# Shaping a minibinder against the toxin RelE

A tyrosine on one strand of RelE, an addiction module toxin from Bacteroidota, lies at the heart of this binding site. An 85-residue minibinder approached it with its third and fourth helices.

Target sequence: MLKLNVSKTEYFEKLVKKLTKKYRNIENDIDSFLAEIENIEDLGISLGSNLYKARIKNTDNNKGKSGGYRLISYLQLKDNELTMIYIYSKSQLENISENELDNIIVETYNRQR

Starting binder: DEEVIEPYPPEVRERIRKLLEGVEEAFSQIPENSALEDQRAYAERVKRYLIANPGDPEKALEVVDRLYRNVYRLKIVEKILRMQR

Here is the predicted structure of the unmutated complex.
Amino acid sequence: MLKLNVSKTEYFEKLVKKLTKKYRNIENDIDSFLAEIENIEDLGISLGSNLYKARIKNTDNNKGKSGGYRLISYLQLKDNELTMIYIYSKSQLENISENELDNIIVETYNRQR
Amino acid sequence: DEEVIEPYPPEVRERIRKLLEGVEEAFSQIPENSALEDQRAYAERVKRYLIANPGDPEKALEVVDRLYRNVYRLKIVEKILRMQR
């Protein structure tokens, strides 16, 4: 069973606050996702650079798969640390391109100040 | 280093050399942690691939370019985390 110390970037917290205005249960949905992590596969697909993309159920949305959130996380496995970097409500293609990932990382860097 | 790229045409060798130099520079800017260790292991796998596959220089460049992009992205991620303190 994988036990991780979970942290959040400042920009991630801003993104959650923005999404909370529309999806009141997002924090509970995130907590439920985190509580169910037992192994690396539960973090979703690898994006390289120790980044992972996971799908989080959106209990405020009855649109099923297309209404879920996408979590980008950074894993330092030997250090038992997971950092939540970015979150959004997915309405696009299931795969993330290299350019889209780079844009997300650059956006996070720029918005962290 | 030169042994890794020796079998490729000169133009491909030079492009790969610059990318690998960029990877090493980026490594020097990332703190010693498990993510850096993972990327170093990845870089070693790429070098072994190049030695084992001298006949496909276009694929070699693609593989090294992907390594470079992944390591550079990790460098930025680590900068994000250090801004948190």
């Amino acid at each position: 069973m994988l036990k991780l110390n979970v942290s959040k970037t400042e920009y991630f917290e801003k993104l959650v606050k923005k999404l909370t205005k529309k999806y009141r249960n997002i924090e509970n949905d995130i907590d439920s996702f985190l509580a169910e992590i037992e192994n690396i596969e539960d973090l979703g697909i690898s994006l390289g650079s120790n980044l992972y993309k996971a799908r989080i159920k959106n209990t405020d949305n009855n649109k099923g798969k297309s209404g879920g959130y996408r979590l980008i996380s950074y894993l330092q496995l030997k250090d038992n640390e997971l950092t939540m970097i970015y979150i959004y409500s997915k309405s696009q293609l299931e795969n993330i391109s290299e350019n889209e990932l780079d844009n997300i990382i650059v956006e996070t860097y720029n918005r962290q100040r | 280093d030169e042994e890794v790229i020796e079998p490729y045409p000169p133009e491909v060798r030079e492009r790969i050399r610059k990318l690998l130099e960029g990877v090493e520079e980026a490594f020097s800017q990332i703190p010693e942690n498990s993510a850096l260790e993972d990327q170093r292991a990845y870089a070693e796998r790429v070098k072994r691939y190049l030695i084992a596959n001298p006949g496909d220089p276009e694929k070699a460049l693609e593989v090294v370019d992907r390594l470079y992009r992944n390591v550079y992205r990790l460098k930025i991620v680590e900068k994000i985390l250090r801004m948190q303190r």

All structures and binding effects described here were computed, not measured. Each round mutated the binder and was compared with the best design so far.

## Around the target's Y74

E37I+L74D, in helices 3 and 4, was predicted to bind much more weakly. Binder E37 had formed a salt bridge with target K78, which isoleucine only grazed. Binder L74 had rested against the central tyrosine, target Y74, whereas aspartate contacted target S49. Burying a carboxylate may have been costly, but neither mutation was tested alone.

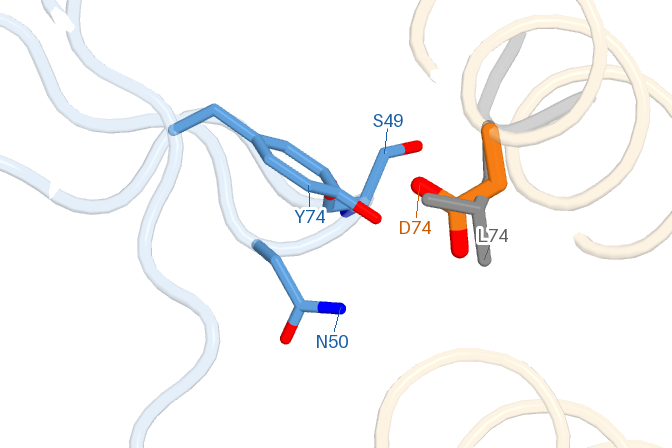
L74D near target S49, N50 and Y74, with the old side chain gray, the new one orange and target residues blue. Throughout, dashed lines are the polar contacts of just the one model drawn; the discussion ignores those that don't recur across predictions.

N33S, in the loop before helix 3, was expected to hurt. Asparagine had brushed target Y74, Q76 and D79, and serine no longer reached D79. Binder E78 also stopped packing against target Y74. These small shifts explained little.

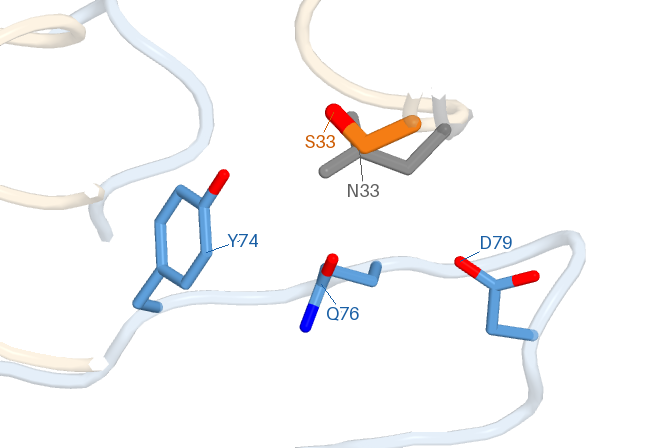
N33S beside target Y74, Q76 and D79.

L74V was predicted to bind more tightly and became the best design so far. Valine left target Y74 for S49. Although some neighboring contacts disappeared, binder E78 gained a hydrogen bond to target Q76, and binder L81 reached target T83. A smaller nonpolar side chain may have let helix 4 settle better against the strands.

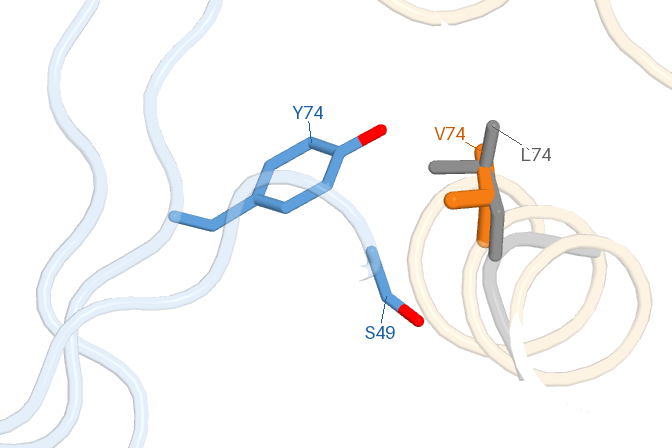
L74V with target S49 and Y74.

## The acidic helix and the target's strands

R73A, in helix 4, was expected to hurt badly. Arginine had formed salt bridges with target E98 and D102 while lying against S49, L101 and I105. With alanine, the binder could not be placed reliably. Arginine's long aliphatic stem and charged tip probably suited this mixed hydrophobic and acidic patch.

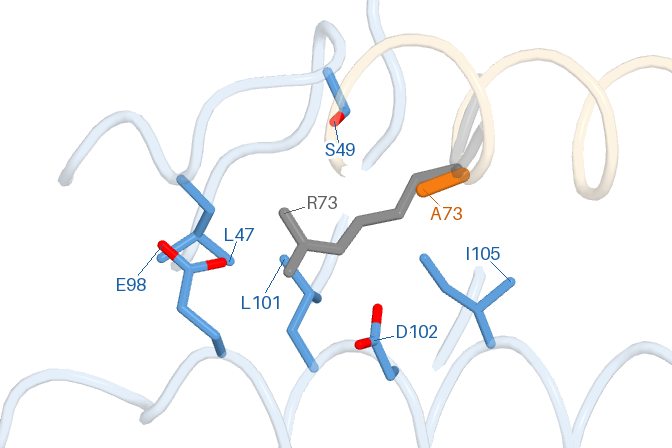
R73A, laid onto the earlier design's pose, with target L47, S49, E98, L101, D102 and I105.

R69V, one turn earlier, left predicted binding essentially unchanged and was not kept. Arginine had touched target E98, hydrogen-bonded to N99 and paired with D102. Valine made no lasting contact, but binder R66 formed a salt bridge with target E98, perhaps compensating.

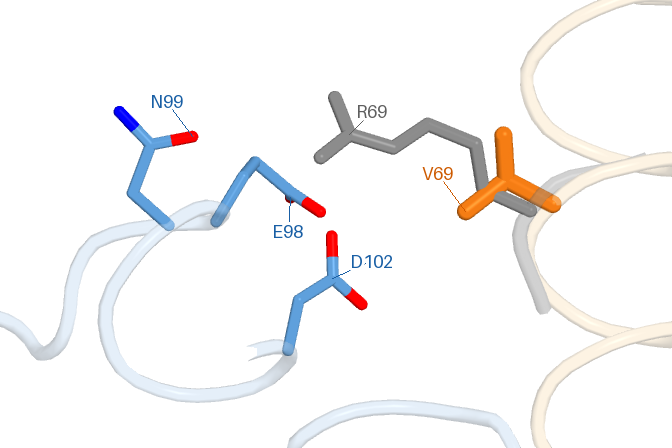
R69V opposite target E98, N99 and D102.

R66Q+E78D, both in helix 4, was predicted to weaken binding. Position 66 only skimmed target E98 before and after. Binder E78 had hydrogen-bonded to target Y74 and Q76, while aspartate, one carbon shorter, held neither. Helix 3 also lost contacts with target K78 and N50. Lost reach was a plausible cause, though not an isolated one.

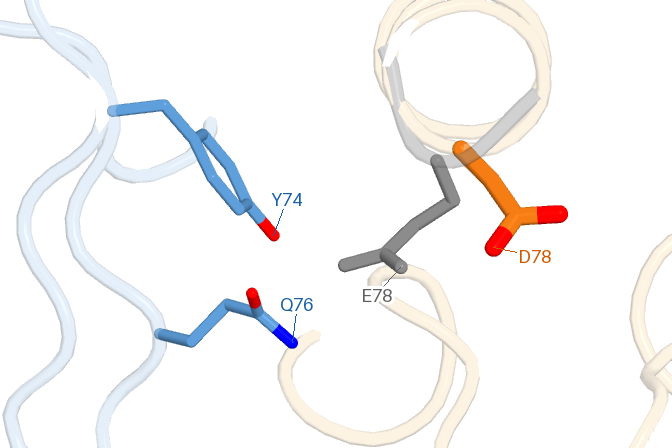
E78D facing target Y74 and Q76.

For N33G+R73M, predicted binding was far weaker, and no dependable binding arrangement emerged. Glycine removed a loop side chain that had lightly touched target Q76 and D79. Methionine kept much of arginine's length but could not form salt bridges with target E98 and D102. Together with R73A, this suggested that the charge mattered, although glycine may have contributed.

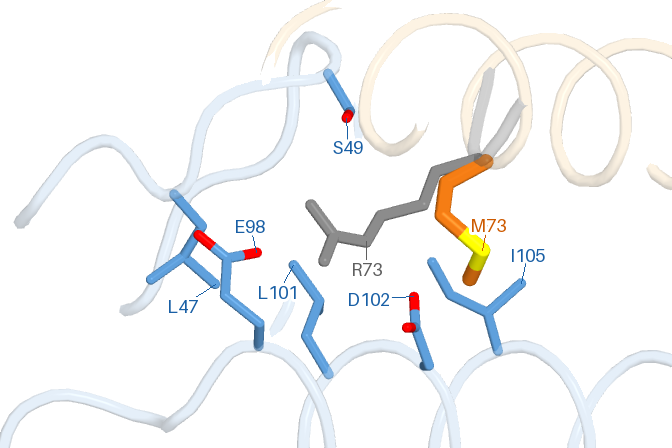
R73M, superimposed on the earlier design's pose, among target L47, S49, E98, L101, D102 and I105.

## Helix 3 and its preceding loop

Q39M, in helix 3, was expected to hurt. Glutamine had hydrogen-bonded to target N50, while methionine found no stable partner. Binder D38 also lost its bond to N50, and binder S34 and E37 let go of target K78. The glutamine may have helped position the whole helix.

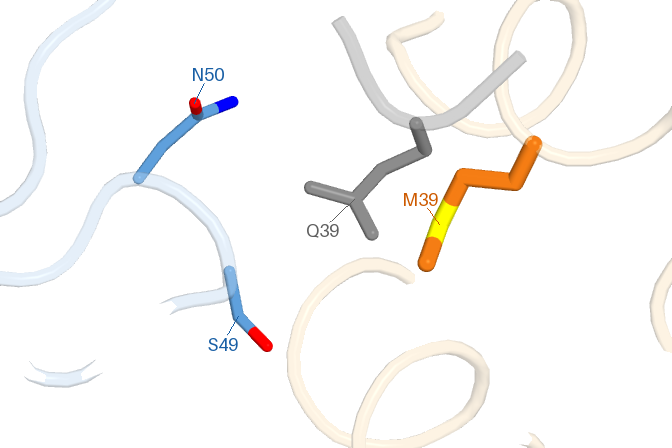
Q39M near target S49 and N50.

N33R+S34T was predicted to bind more tightly and was carried forward alongside L74V. Where asparagine had made only faint contact, arginine lay along target Q76 and formed a salt bridge with target E81. Serine had already bonded to target L77 and D79. Threonine fitted against Q76, L77 and K78, hydrogen-bonding to Q76, D79 and the K78 backbone. The backbone of binder A35 also bonded to target Q76. The added charge and methyl group both seemed to suit this edge, so neither could take sole credit.

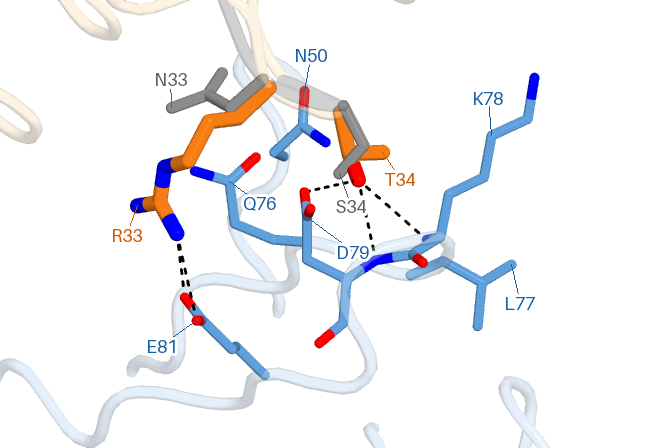
N33R+S34T with target N50, Q76, L77, K78, D79 and E81.

## Along helix 4

V77I+E78L was expected to hurt severely. Isoleucine retained valine's contacts with target Y74 and I105 and added L51. Leucine, however, could not replace glutamate's hydrogen bonds to target Y74 and Q76, and binder R33 lost its salt bridge with target E81. Extra hydrophobic contact apparently did not make up for the lost polar bonds.

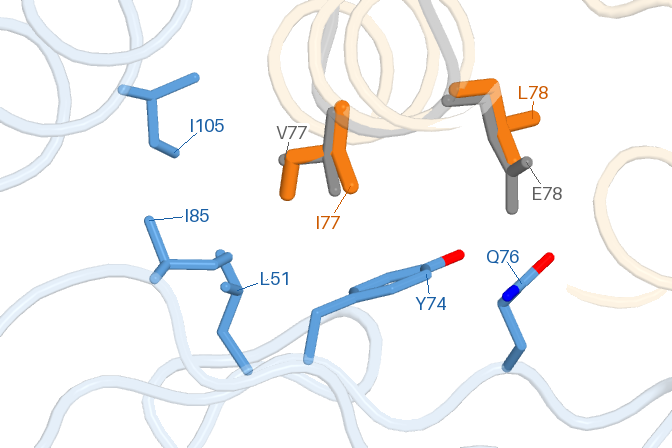
V77I+E78L amid target L51, Y74, Q76, I85 and I105.

E78Q alone was predicted to bind much more weakly. Glutamine kept the hydrogen bond to target Y74 but not the one to Q76. Binder R33 again lost target Q76 and E81, and binder T34 lost its backbone bond to Q76. Since glutamine matches glutamate in length, the carboxylate itself probably organized this network.

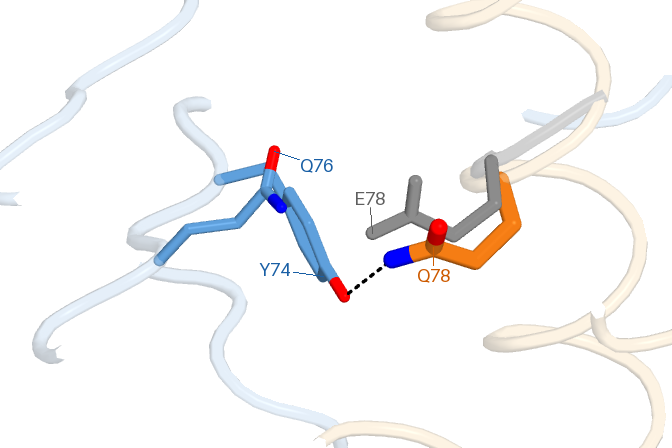
E78Q beside target Y74 and Q76.

Q84T, near the binder's C-terminus, made no appreciable predicted difference and was set aside. Glutamine had bonded to the backbone of target K8 and E10, touched T9 and hydrogen-bonded to Q112. Threonine kept only the Q112 bond, suggesting that the other contacts contributed little.

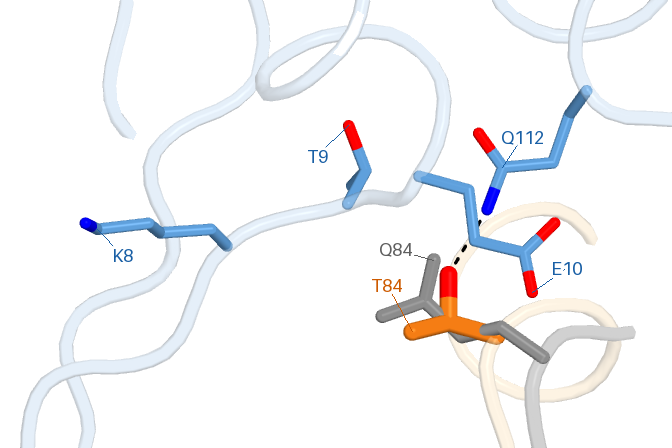
Q84T with target K8, T9, E10 and Q112.

E37M+L81I was likewise expected to neither help nor hurt, and was not adopted. Methionine in helix 3 gave up the salt bridge with target K78, while isoleucine preserved leucine's contacts with target Y74 and T83. The bridge thus looked dispensable, hinting that L74D had been the larger problem in the first round.

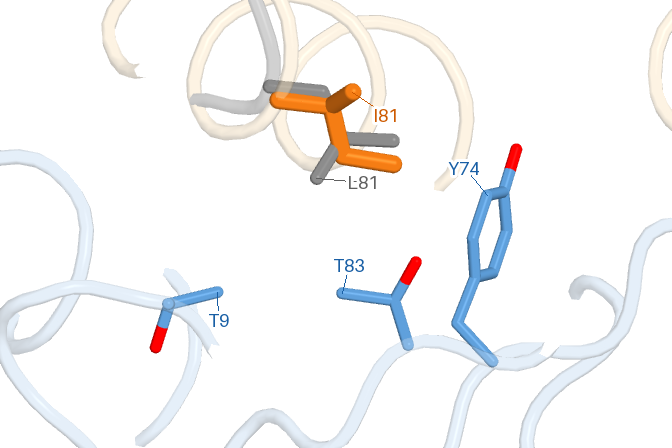
L81I near target T9, Y74 and T83.

I80K was predicted to weaken binding. Isoleucine had nestled against target T108, Y109 and Q112. Lysine traded Y109 for T9, and binder L81 slipped off target T83. A branched hydrocarbon probably suited the aromatic surface better than a flexible, charged chain.

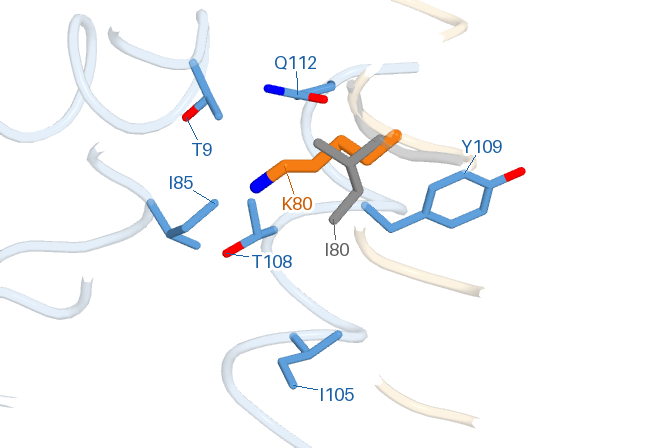
I80K among target T9, I85, I105, T108, Y109 and Q112.

## Beside the target's Q76 and N50

R33G+T34S was expected to hurt. Glycine gave up arginine's contacts with target Q76 and E81. Serine still touched target Q76 and K78 but no longer bonded to Q76 or D79, and binder A35 lost its hold on target Y74 and Q76. This supported the value of the arginine and threonine pair without separating their roles.

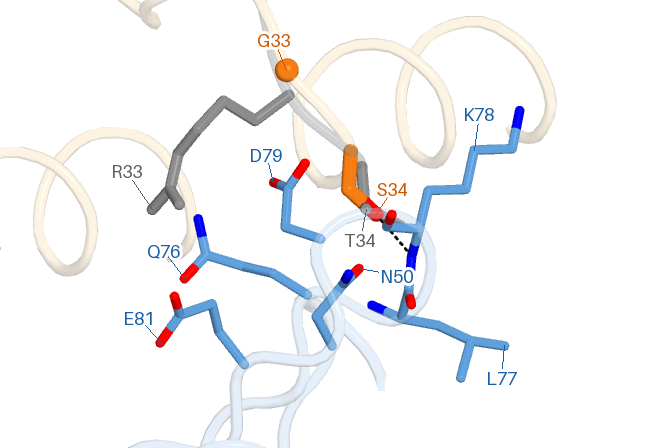
R33G+T34S with target N50, Q76, L77, K78, D79 and E81.

With A35I+D38H, in helix 3, predicted binding fell sharply. Alanine had sat against target Y74 with its backbone bonded to Q76, whereas isoleucine contacted target N50 instead. Histidine lost aspartate's hydrogen bond to N50, and binder T34 came away from target Q76. Either larger side chain could have displaced the helix.

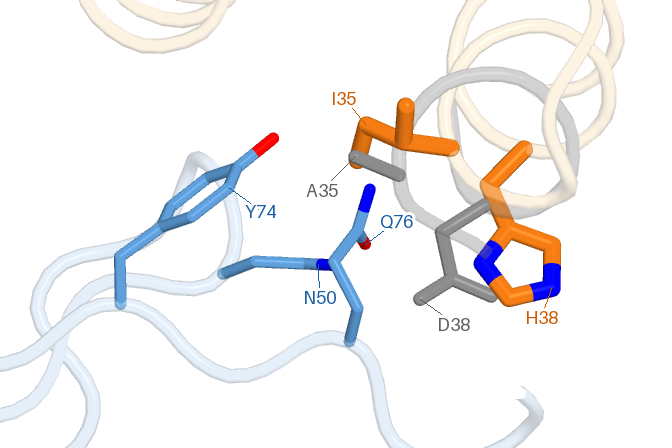
A35I+D38H beside target N50, Y74 and Q76.

Q39N was predicted to bind more weakly. In the best design so far, glutamine only brushed target S49 and N50, and asparagine brushed N50 alone. Binder R33 and T34 nevertheless lost contacts with target Q76. As with Q39M, helix positioning may have mattered, since the direct contacts hardly explained the result.

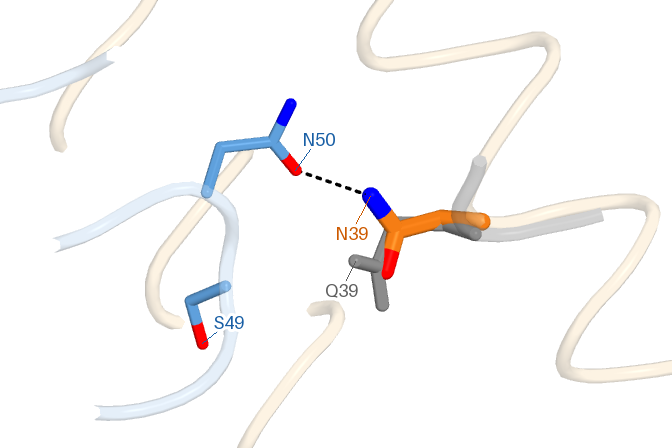
Q39N near target S49 and N50.

## What RelE wants from a binder

The best design overall carried N33R+S34T+L74V. It was predicted to bind far more tightly than the start, with a confidently modelled interface.

Final binder: DEEVIEPYPPEVRERIRKLLEGVEEAFSQIPERTALEDQRAYAERVKRYLIANPGDPEKALEVVDRLYRNVYRVKIVEKILRMQR

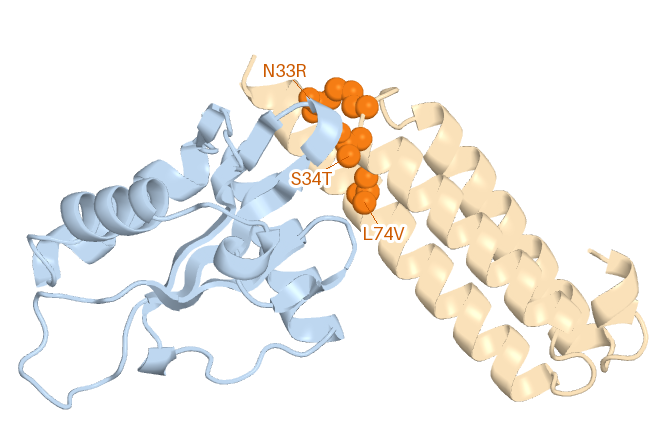
The final complex, with the target pale blue, the binder pale orange and side chains that differ from the start as orange spheres.

The predictions favored a long, positive side chain at binder position 73, where arginine paired with target E98 and D102, and a full-length glutamate at 78, bonded to target Y74 and Q76. Binder R33 and T34 together extended that network to target D79 and E81. Nonpolar residues filled out the interface, with a compact valine at 74 and isoleucine at 80 against target Y109. In helix 3, the predictions favored retaining the small A35 and the polar D38 and Q39.

Binder positions 37, 69, 81 and 84 tolerated some substitution. The predictions argued against removing the charge at 73 or 78, shortening 78 or 39, placing charge at 74 or 80, and enlarging 35 and 38 together, though several of these warnings rested on paired mutations.